# Substitutions in a minibinder against an archaeal methyltransferase domain protein

The target is an archaeal methylated-DNA-[protein]-cysteine S-methyltransferase DNA binding domain-containing protein.

Target sequence: MYKITTEDERKLAKLGAYQQAILRLLAEVPKGKVTTYGDLAKELSKRDTNWSPFASRAVGTTMRNNPCGPQIPCHRVIKSDGTVGNFRGGAKGAVEEKIAMLKDEGVTVRRGKIDLMDFRHKFKK

Starting binder: GDDDDDDYDDDLPSEEDMEEWLDRMLAQGNIRFIKRIYEELYAQYFSDYLNDPDPNSPKMRRKFMALDQLYRLMMRKMTGEQKRQYLALQ

Predicted structure:
Amino acid sequence: MYKITTEDERKLAKLGAYQQAILRLLAEVPKGKVTTYGDLAKELSKRDTNWSPFASRAVGTTMRNNPCGPQIPCHRVIKSDGTVGNFRGGAKGAVEEKIAMLKDEGVTVRRGKIDLMDFRHKFKK
Amino acid sequence: GDDDDDDYDDDLPSEEDMEEWLDRMLAQGNIRFIKRIYEELYAQYFSDYLNDPDPNSPKMRRKFMALDQLYRLMMRKMTGEQKRQYLALQ
Repeated sequence: MYKITTEDERKLAKLGAYQQAILRLLAEVPKGKVTTYGDLAKELSKRDTNWSPFASRAVGTTMRNNPCGPQIPCHRVIKSDGTVGNFRGGAKGAVEEKIAMLKDEGVTVRRGKIDLMDFRHKFKK
Repeated sequence: GDDDDDDYDDDLPSEEDMEEWLDRMLAQGNIRFIKRIYEELYAQYFSDYLNDPDPNSPKMRRKFMALDQLYRLMMRKMTGEQKRQYLALQ
């Protein structure tokens, strides 16, 4: 898993509490694994009762505005139906870049889909 | 689709995950938080509906189903006193 640096901490400190919590959780997702917008929202809600599992839209906004990417790996966040989804707010060529990054990390992507049975990260605790 | 819409809202919790969350909130007596979350979901759905007038789209159907699922769980699991508290909150 990615270890958050002092420089990362400086950037994170400028974000709201939820955005920081999401990005710190996302740092736990290793190369070769993926997570979903819903899984991040759900896991945070289990760790802190101030957060709800319904906040997948806010998770997505956090990914779009990630100041620590790609080290905090927003490219490893996909949709729960296994589709890769958007990247960098839908910028031209961004989805192709996301797919290339995932493939370089050993994730199998076929026709824009990933088999979550094989690649979904399981959070602990 | 492939429009500029945020696909992220398609990742709403399963009914099982909703029920687990609701059980935790009810055990804590946190009716205000339940109401806030439901009202936020309703507001999101209403806003999305106004921007996409096709209520039969797969996206809009998933949002309606999530709202309906949460509402049904709330009505089934809240006591009469909790329901009165819910309705009285601002």

All structures and outcomes here come from computational prediction rather than measurement.

## Asp6Glu and Met25Gln

In the starting binder, the first template, Asp6 in helix 1 has no lasting target contact, and Met25 in helix 2 grazes target Thr49. Do Asp6Glu and Met25Gln damage the interface?

Result: No, predicted binding improves, and this variant becomes the template. Glu6 stays free, while Gln25 hydrogen-bonds to the backbone of target Thr49. Binder Gln28 and Trp21 also gain hydrogen bonds to that loop. A polar side chain may suit its exposed backbone, though neither substitution is tested alone.

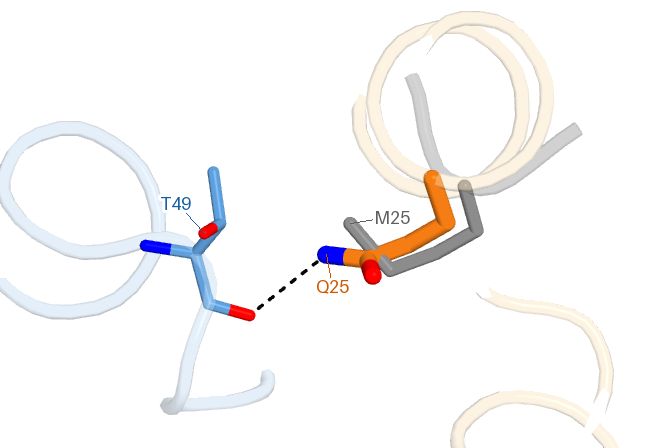
Met25Gln beside target Thr49, with the old side chain gray, the new one orange and the target blue. In every panel, a dashed line is a polar contact in that particular model; the text counts only contacts that most of the models share.

## Asp9Ser and Asp48Ala

Binder Asp9 (helix 1) and Asp48 (helix 3) both form salt bridges with target Arg57. Does the variant with Asp9Ser and Asp48Ala bind more tightly or more loosely?

Result: Neither; it is predicted to bind about as well, so the template stays. Ser9 rests against Arg57, and Ala48 loses contact. Binder Lys63 no longer sits near Arg57, so reduced repulsion may offset the lost bridges.

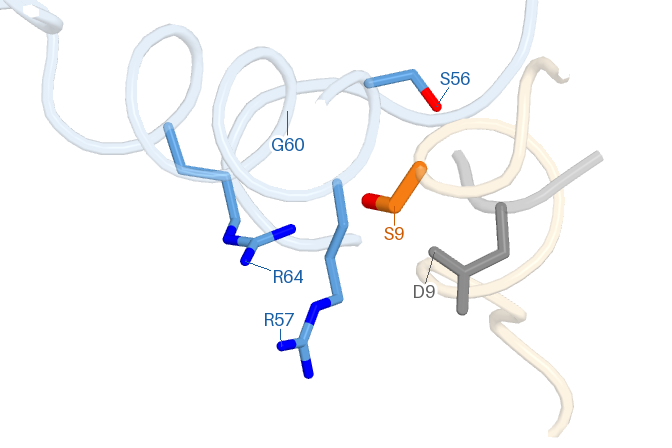
Asp9Ser with target Ser56, Arg57, Gly60 and Arg64.

## Gly1Tyr and Ile37His

The binder's terminal Gly1 brushes target Thr61, while Ile37 in helix 3 lies against target Ser52 and Phe54. Should Gly1Tyr with Ile37His be avoided?

Result: Yes, predicted binding drops sharply. Tyr1 finds no partner. His37 hydrogen-bonds to Ser52 but loses Phe54, as does binder Trp21. A polar ring may disrupt this hydrophobic cluster, although Tyr1 could share the blame.

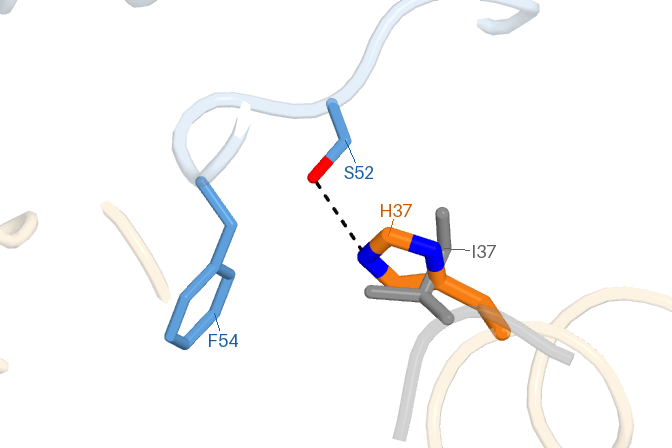
Ile37His with target Ser52 and Phe54.

## Asp10Gly

Binder Asp10 in helix 1 forms a salt bridge with target Lys79. Is Asp10Gly worth pursuing?

Result: Not for binding, which is essentially unchanged in the model. Gly10 only grazes target Ser80, so the bridge appears dispensable. The template keeps Asp10.

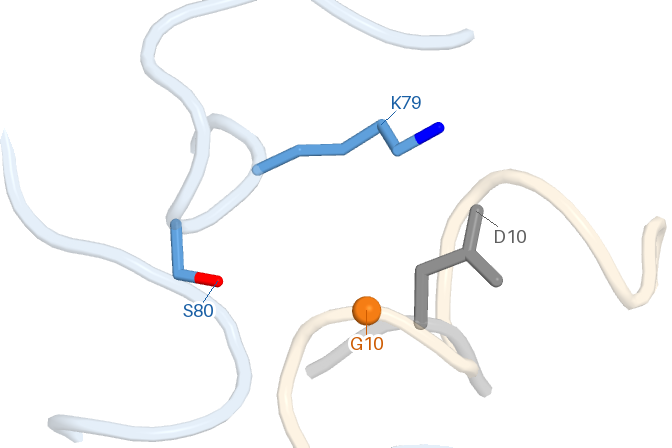
Asp10Gly with target Lys79 and Ser80.

## Asp68Leu

Binder Asp68 in helix 4 makes no consistent contact with the target. Does Asp68Leu harm the interface?

Result: No, it is predicted to benefit binding and joins the template. Leu68 also stays clear of the target, so contacts do not explain the gain. Leucine favors helices more than aspartate does and might steady the fold.

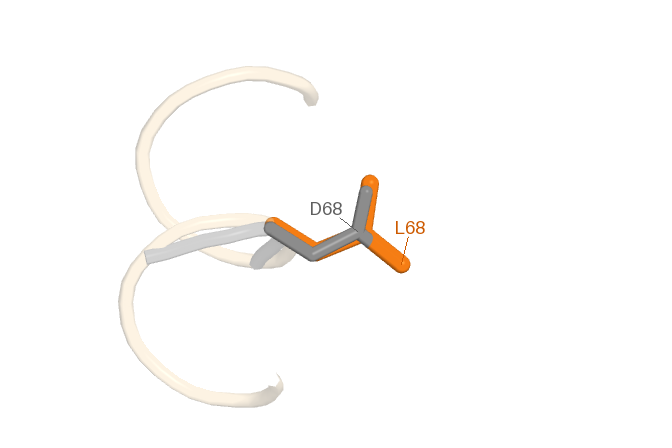
Asp68Leu, with no target residue near enough to show.

## Asp3Phe and Ile37Leu

Asp3, in the binder's opening loop, lightly touches target Asn86, and binder Ile37 meets target Ser52 and Phe54. Do Asp3Phe and Ile37Leu tighten or loosen binding?

Result: They loosen it in the prediction. Phe3 lies against target Gly89, their backbones hydrogen-bonded. Leu37 keeps both of isoleucine's partners, but binder Trp21 again loses Phe54. Isoleucine's shape may support that packing, though neither replacement at position 37 is tested alone.

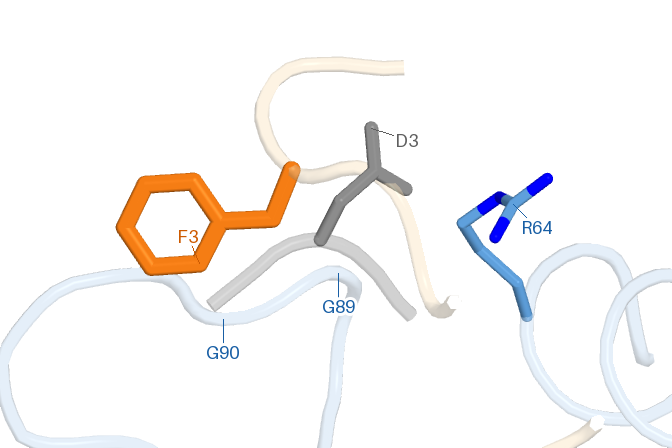
Asp3Phe with target Arg64, Gly89 and Gly90.

## Asp2Leu and Asp5Leu

Binder Asp2, in the opening loop, has no regular partner, while Asp5 in helix 1 forms a salt bridge with target Arg64. Should Asp2Leu and Asp5Leu be avoided?

Result: Not necessarily; the pair is computed to be neutral, and the template stays. Leu2 remains free, and Leu5 leans on target Arg57, perhaps compensating for the lost bridge.

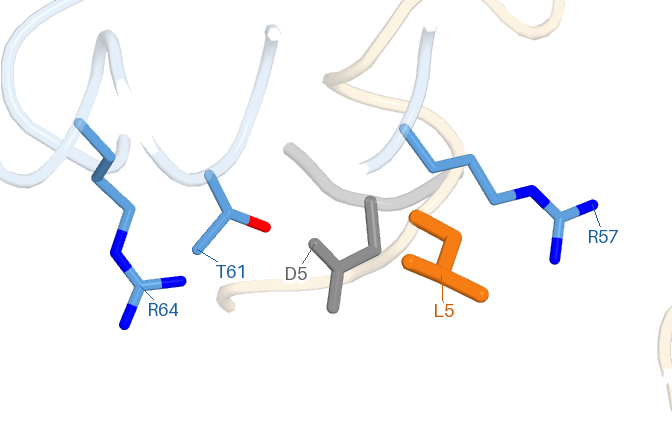
Asp5Leu with target Arg57, Thr61 and Arg64.

## Asp4Glu and Asp5Glu

In helix 1, binder Asp4 hydrogen-bonds to target Asn86 and touches Gly89, while binder Asp5 pairs with target Arg64. Is Asp4Glu with Asp5Glu worth pursuing?

Result: Not for predicted binding, which stays level, so neither is kept. Glu4 has no stable contact, and Glu5 merely brushes target Arg57. The contacts do not explain why these losses cost so little.

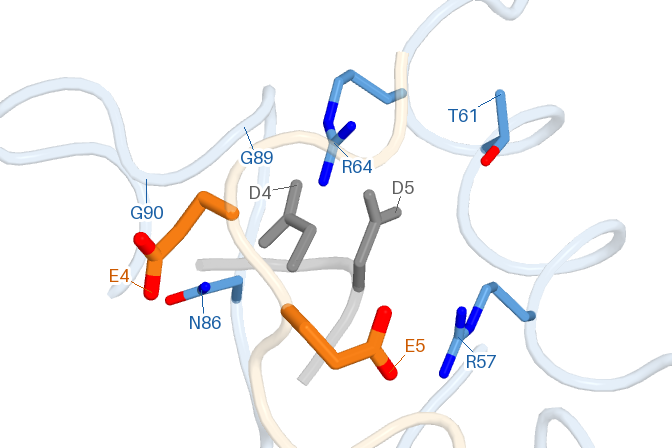
Asp4Glu and Asp5Glu with target Arg57, Arg64, Asn86 and Gly89.

## Leu70Ala

Binder Leu70 in helix 4 sits against target Phe54. Does Leu70Ala damage the interface?

Result: Yes, binding is expected to suffer. Ala70 cannot reach the ring, and contacts shift elsewhere, with binder Asp11 losing target Gly38. Phe54 probably needs the cover of a larger hydrophobic side chain.

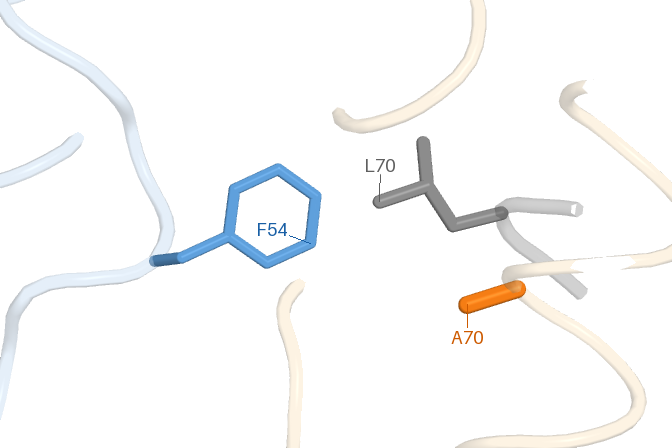
Leu70Ala with target Phe54.

## Asp4Glu and Tyr8Gly

Binder Asp4 contacts target Asn86 and Gly89. Binder Tyr8, also in helix 1, lies against target Tyr37, Arg57 and Gly60, its backbone hydrogen-bonded to Ser56. With Asp4Glu and Tyr8Gly, is binding tighter or looser?

Result: Tighter, by prediction, and this variant becomes the template. Gly8 keeps the backbone bond. Glu4 now nestles among target Gly60, Met63, Arg64, Asn86 and Phe87, and hydrogen-bonds to the backbone of Phe87, Arg88 and Gly89. Backbone NH groups are good partners for a carboxylate. Glu4 found no such site in the earlier variant that retained Tyr8, so removing the ring may let it settle in.

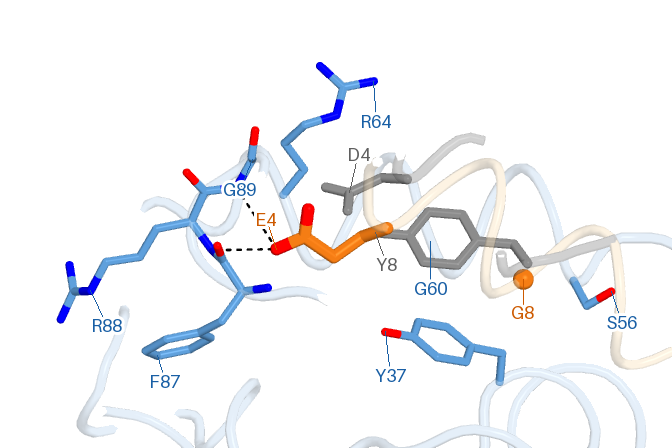
Asp4Glu and Tyr8Gly with target Tyr37, Ser56, Gly60, Arg64 and Phe87 through Gly89.

## Gly8Tyr and Phe46Leu

Binder Gly8 hydrogen-bonds through its backbone to target Ser56, and binder Phe46 in helix 3 lies off the interface. Should Gly8Tyr with Phe46Leu be avoided?

Result: Yes, modelled binding falls steeply. Tyr8 touches target Arg57 but loses the Ser56 bond, and binder Glu4 loses packing against target Gly60, Asn86 and Phe87. The ring may displace helix 1, while Leu46, still without target contact, might disturb the fold.

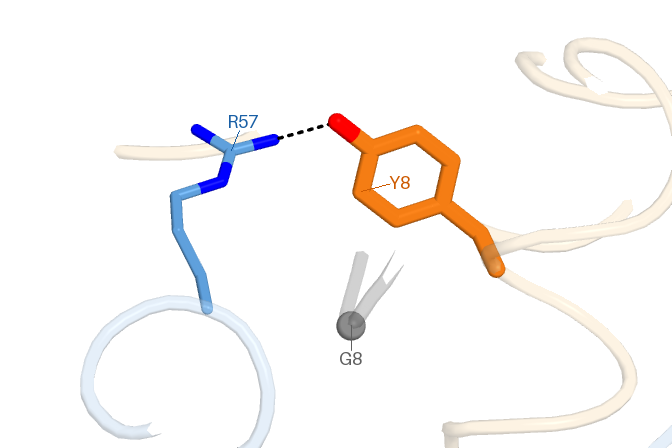
Gly8Tyr near target Arg57, with the old binder overlaid on the new pose.

## Lys63Leu

Binder Lys63 in helix 4 holds its positive charge near target Arg57. Is Lys63Leu worth pursuing for binding?

Result: No, it is predicted to bind worse. Leu63 makes no contact, and binder Lys59 now sits near Arg57, so the repulsion may simply move. Binder Glu4 and Asp7 also lose hydrogen bonds to target Gly89 and Asn86, respectively.

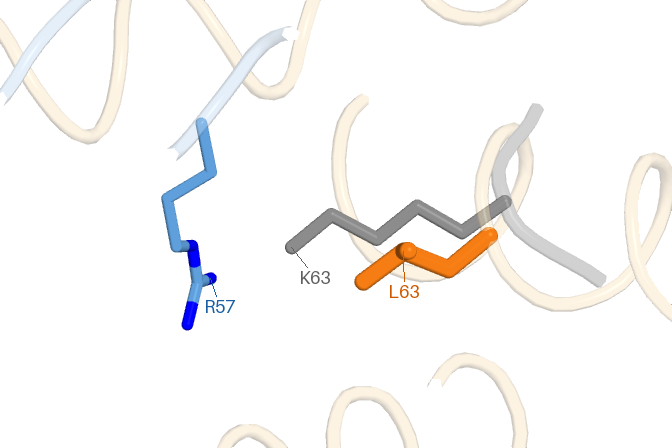
Lys63Leu with target Arg57.

## Gly8Tyr and Gln85Glu

Binder Gly8 bonds to target Ser56, whereas binder Gln85 in helix 5 has no target partner. Do Gly8Tyr and Gln85Glu hurt the interface?

Result: Yes, predicted binding suffers. Glu85 remains free. Tyr8 keeps the bond and adds packing against target Tyr37, Ser56, Arg57 and Gly60, but binder Glu4 loses contacts with target Gly60, Phe87 and Arg88. That loss plausibly outweighs what the ring adds.

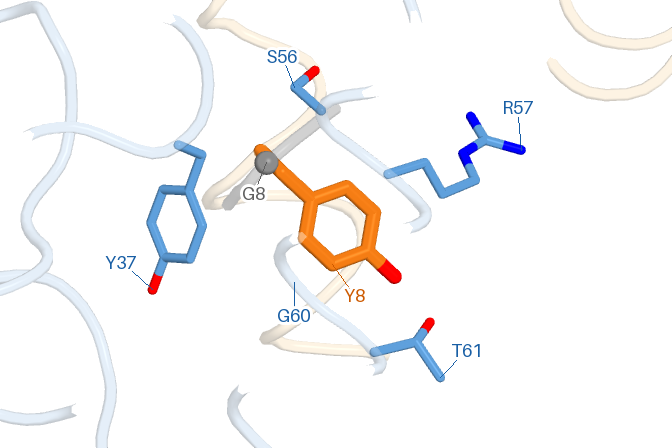
Gly8Tyr with target Tyr37, Ser56, Arg57, Gly60 and Thr61.

## Gly8Tyr and Asp10Gly

Binder Gly8 and Asp10 engage target Ser56 and Lys79, respectively. Does the variant with Gly8Tyr and Asp10Gly bind more tightly or more loosely?

Result: More loosely, according to the model. Tyr8 meets target Tyr37, Ser56 and Arg57, while Gly10 gives up the salt bridge and skims target Ser80. Binder Glu4 again loses loop contacts. Asp10Gly was neutral on an earlier template, making tyrosine the likelier cause.

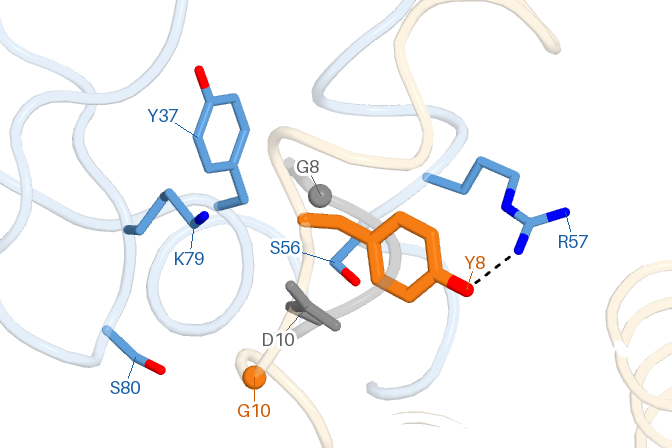
Gly8Tyr and Asp10Gly with target Tyr37, Ser56, Arg57, Lys79 and Ser80.

## Glu19Lys

Binder Glu19 in helix 2 has no persistent target contact. Should Glu19Lys be avoided?

Result: Not necessarily; it is neutral for predicted binding, and the template stays. Lys19 is also out of contact, which may be why the charge reversal is tolerated despite some shifts elsewhere.

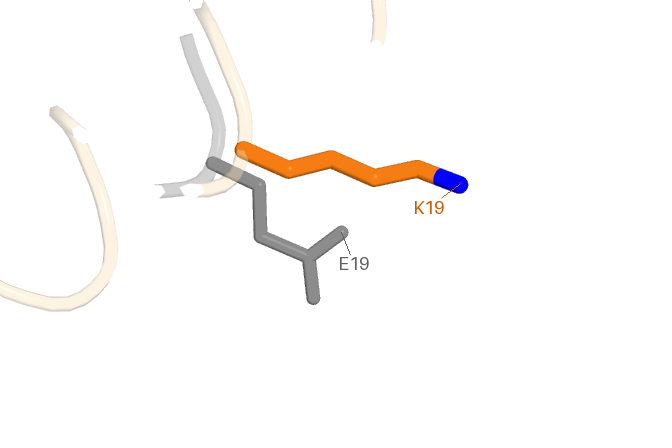
Glu19Lys, with no target residue close enough to draw.

## Gly8Tyr and Gln28Ala

Binder Gly8 bonds to target Ser56, and binder Gln28 in helix 2 touches and hydrogen-bonds to target Thr49. Is Gly8Tyr with Gln28Ala worth pursuing?

Result: No, computed binding is worse. Ala28 lets go of Thr49. Tyr8 rests on target Tyr37, Arg57 and Gly60, while binder Glu4 loses target Gly60, Phe87 and Arg88. Either substitution could contribute, but Glu4 loses contacts whenever tyrosine returns.

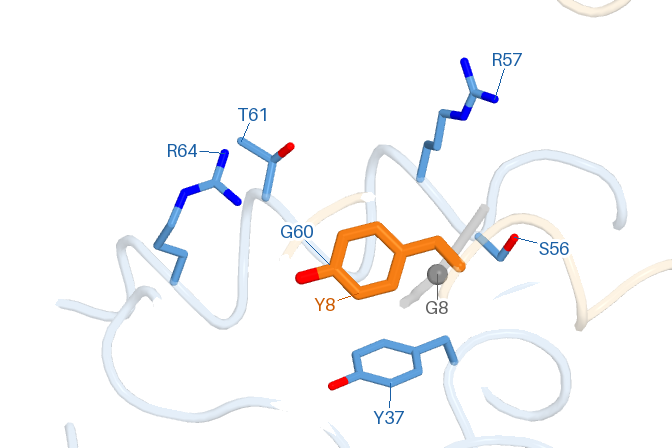
Gly8Tyr with target Tyr37, Ser56, Arg57, Gly60, Thr61 and Arg64.

## What does this target want from a binder?

The best design carries Asp4Glu, Asp6Glu, Tyr8Gly, Met25Gln and Asp68Leu. It is predicted to bind far better than the start, with a confidently modelled interface.

Final binder: GDDEDEDGDDDLPSEEDMEEWLDRQLAQGNIRFIKRIYEELYAQYFSDYLNDPDPNSPKMRRKFMALLQLYRLMMRKMTGEQKRQYLALQ

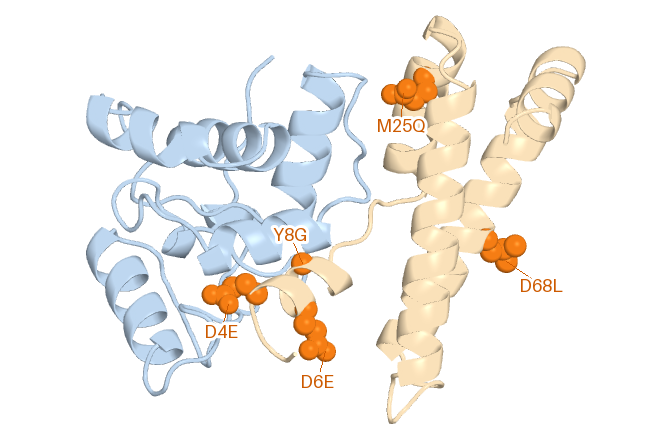
The final complex, with the target pale blue, the binder pale orange and the substituted side chains as orange spheres.

The predictions favor an acidic opening segment facing target Arg57, Arg64 and Lys79, although several of its salt bridges appear dispensable. Binder Asp11 holds target Tyr37, Gly38 and Ser80. Glutamate at binder position 4, paired with glycine at 8, reaches the target backbone from Phe87 to Gly89.

They also favor large hydrophobic side chains around target Phe54, supplied by binder Met18, Trp21, Leu41 and Leu70, with Ile37 alongside. Glutamines at binder positions 25 and 28 offer hydrogen bonds to target Thr49, and leucine is preferred at binder position 68, outside the interface.

The predictions argue against alanine at binder position 70 and leucine at 63. On evidence from paired substitutions only, they also disfavor histidine or leucine at 37, and tyrosine at 8 once Glu4 is in place.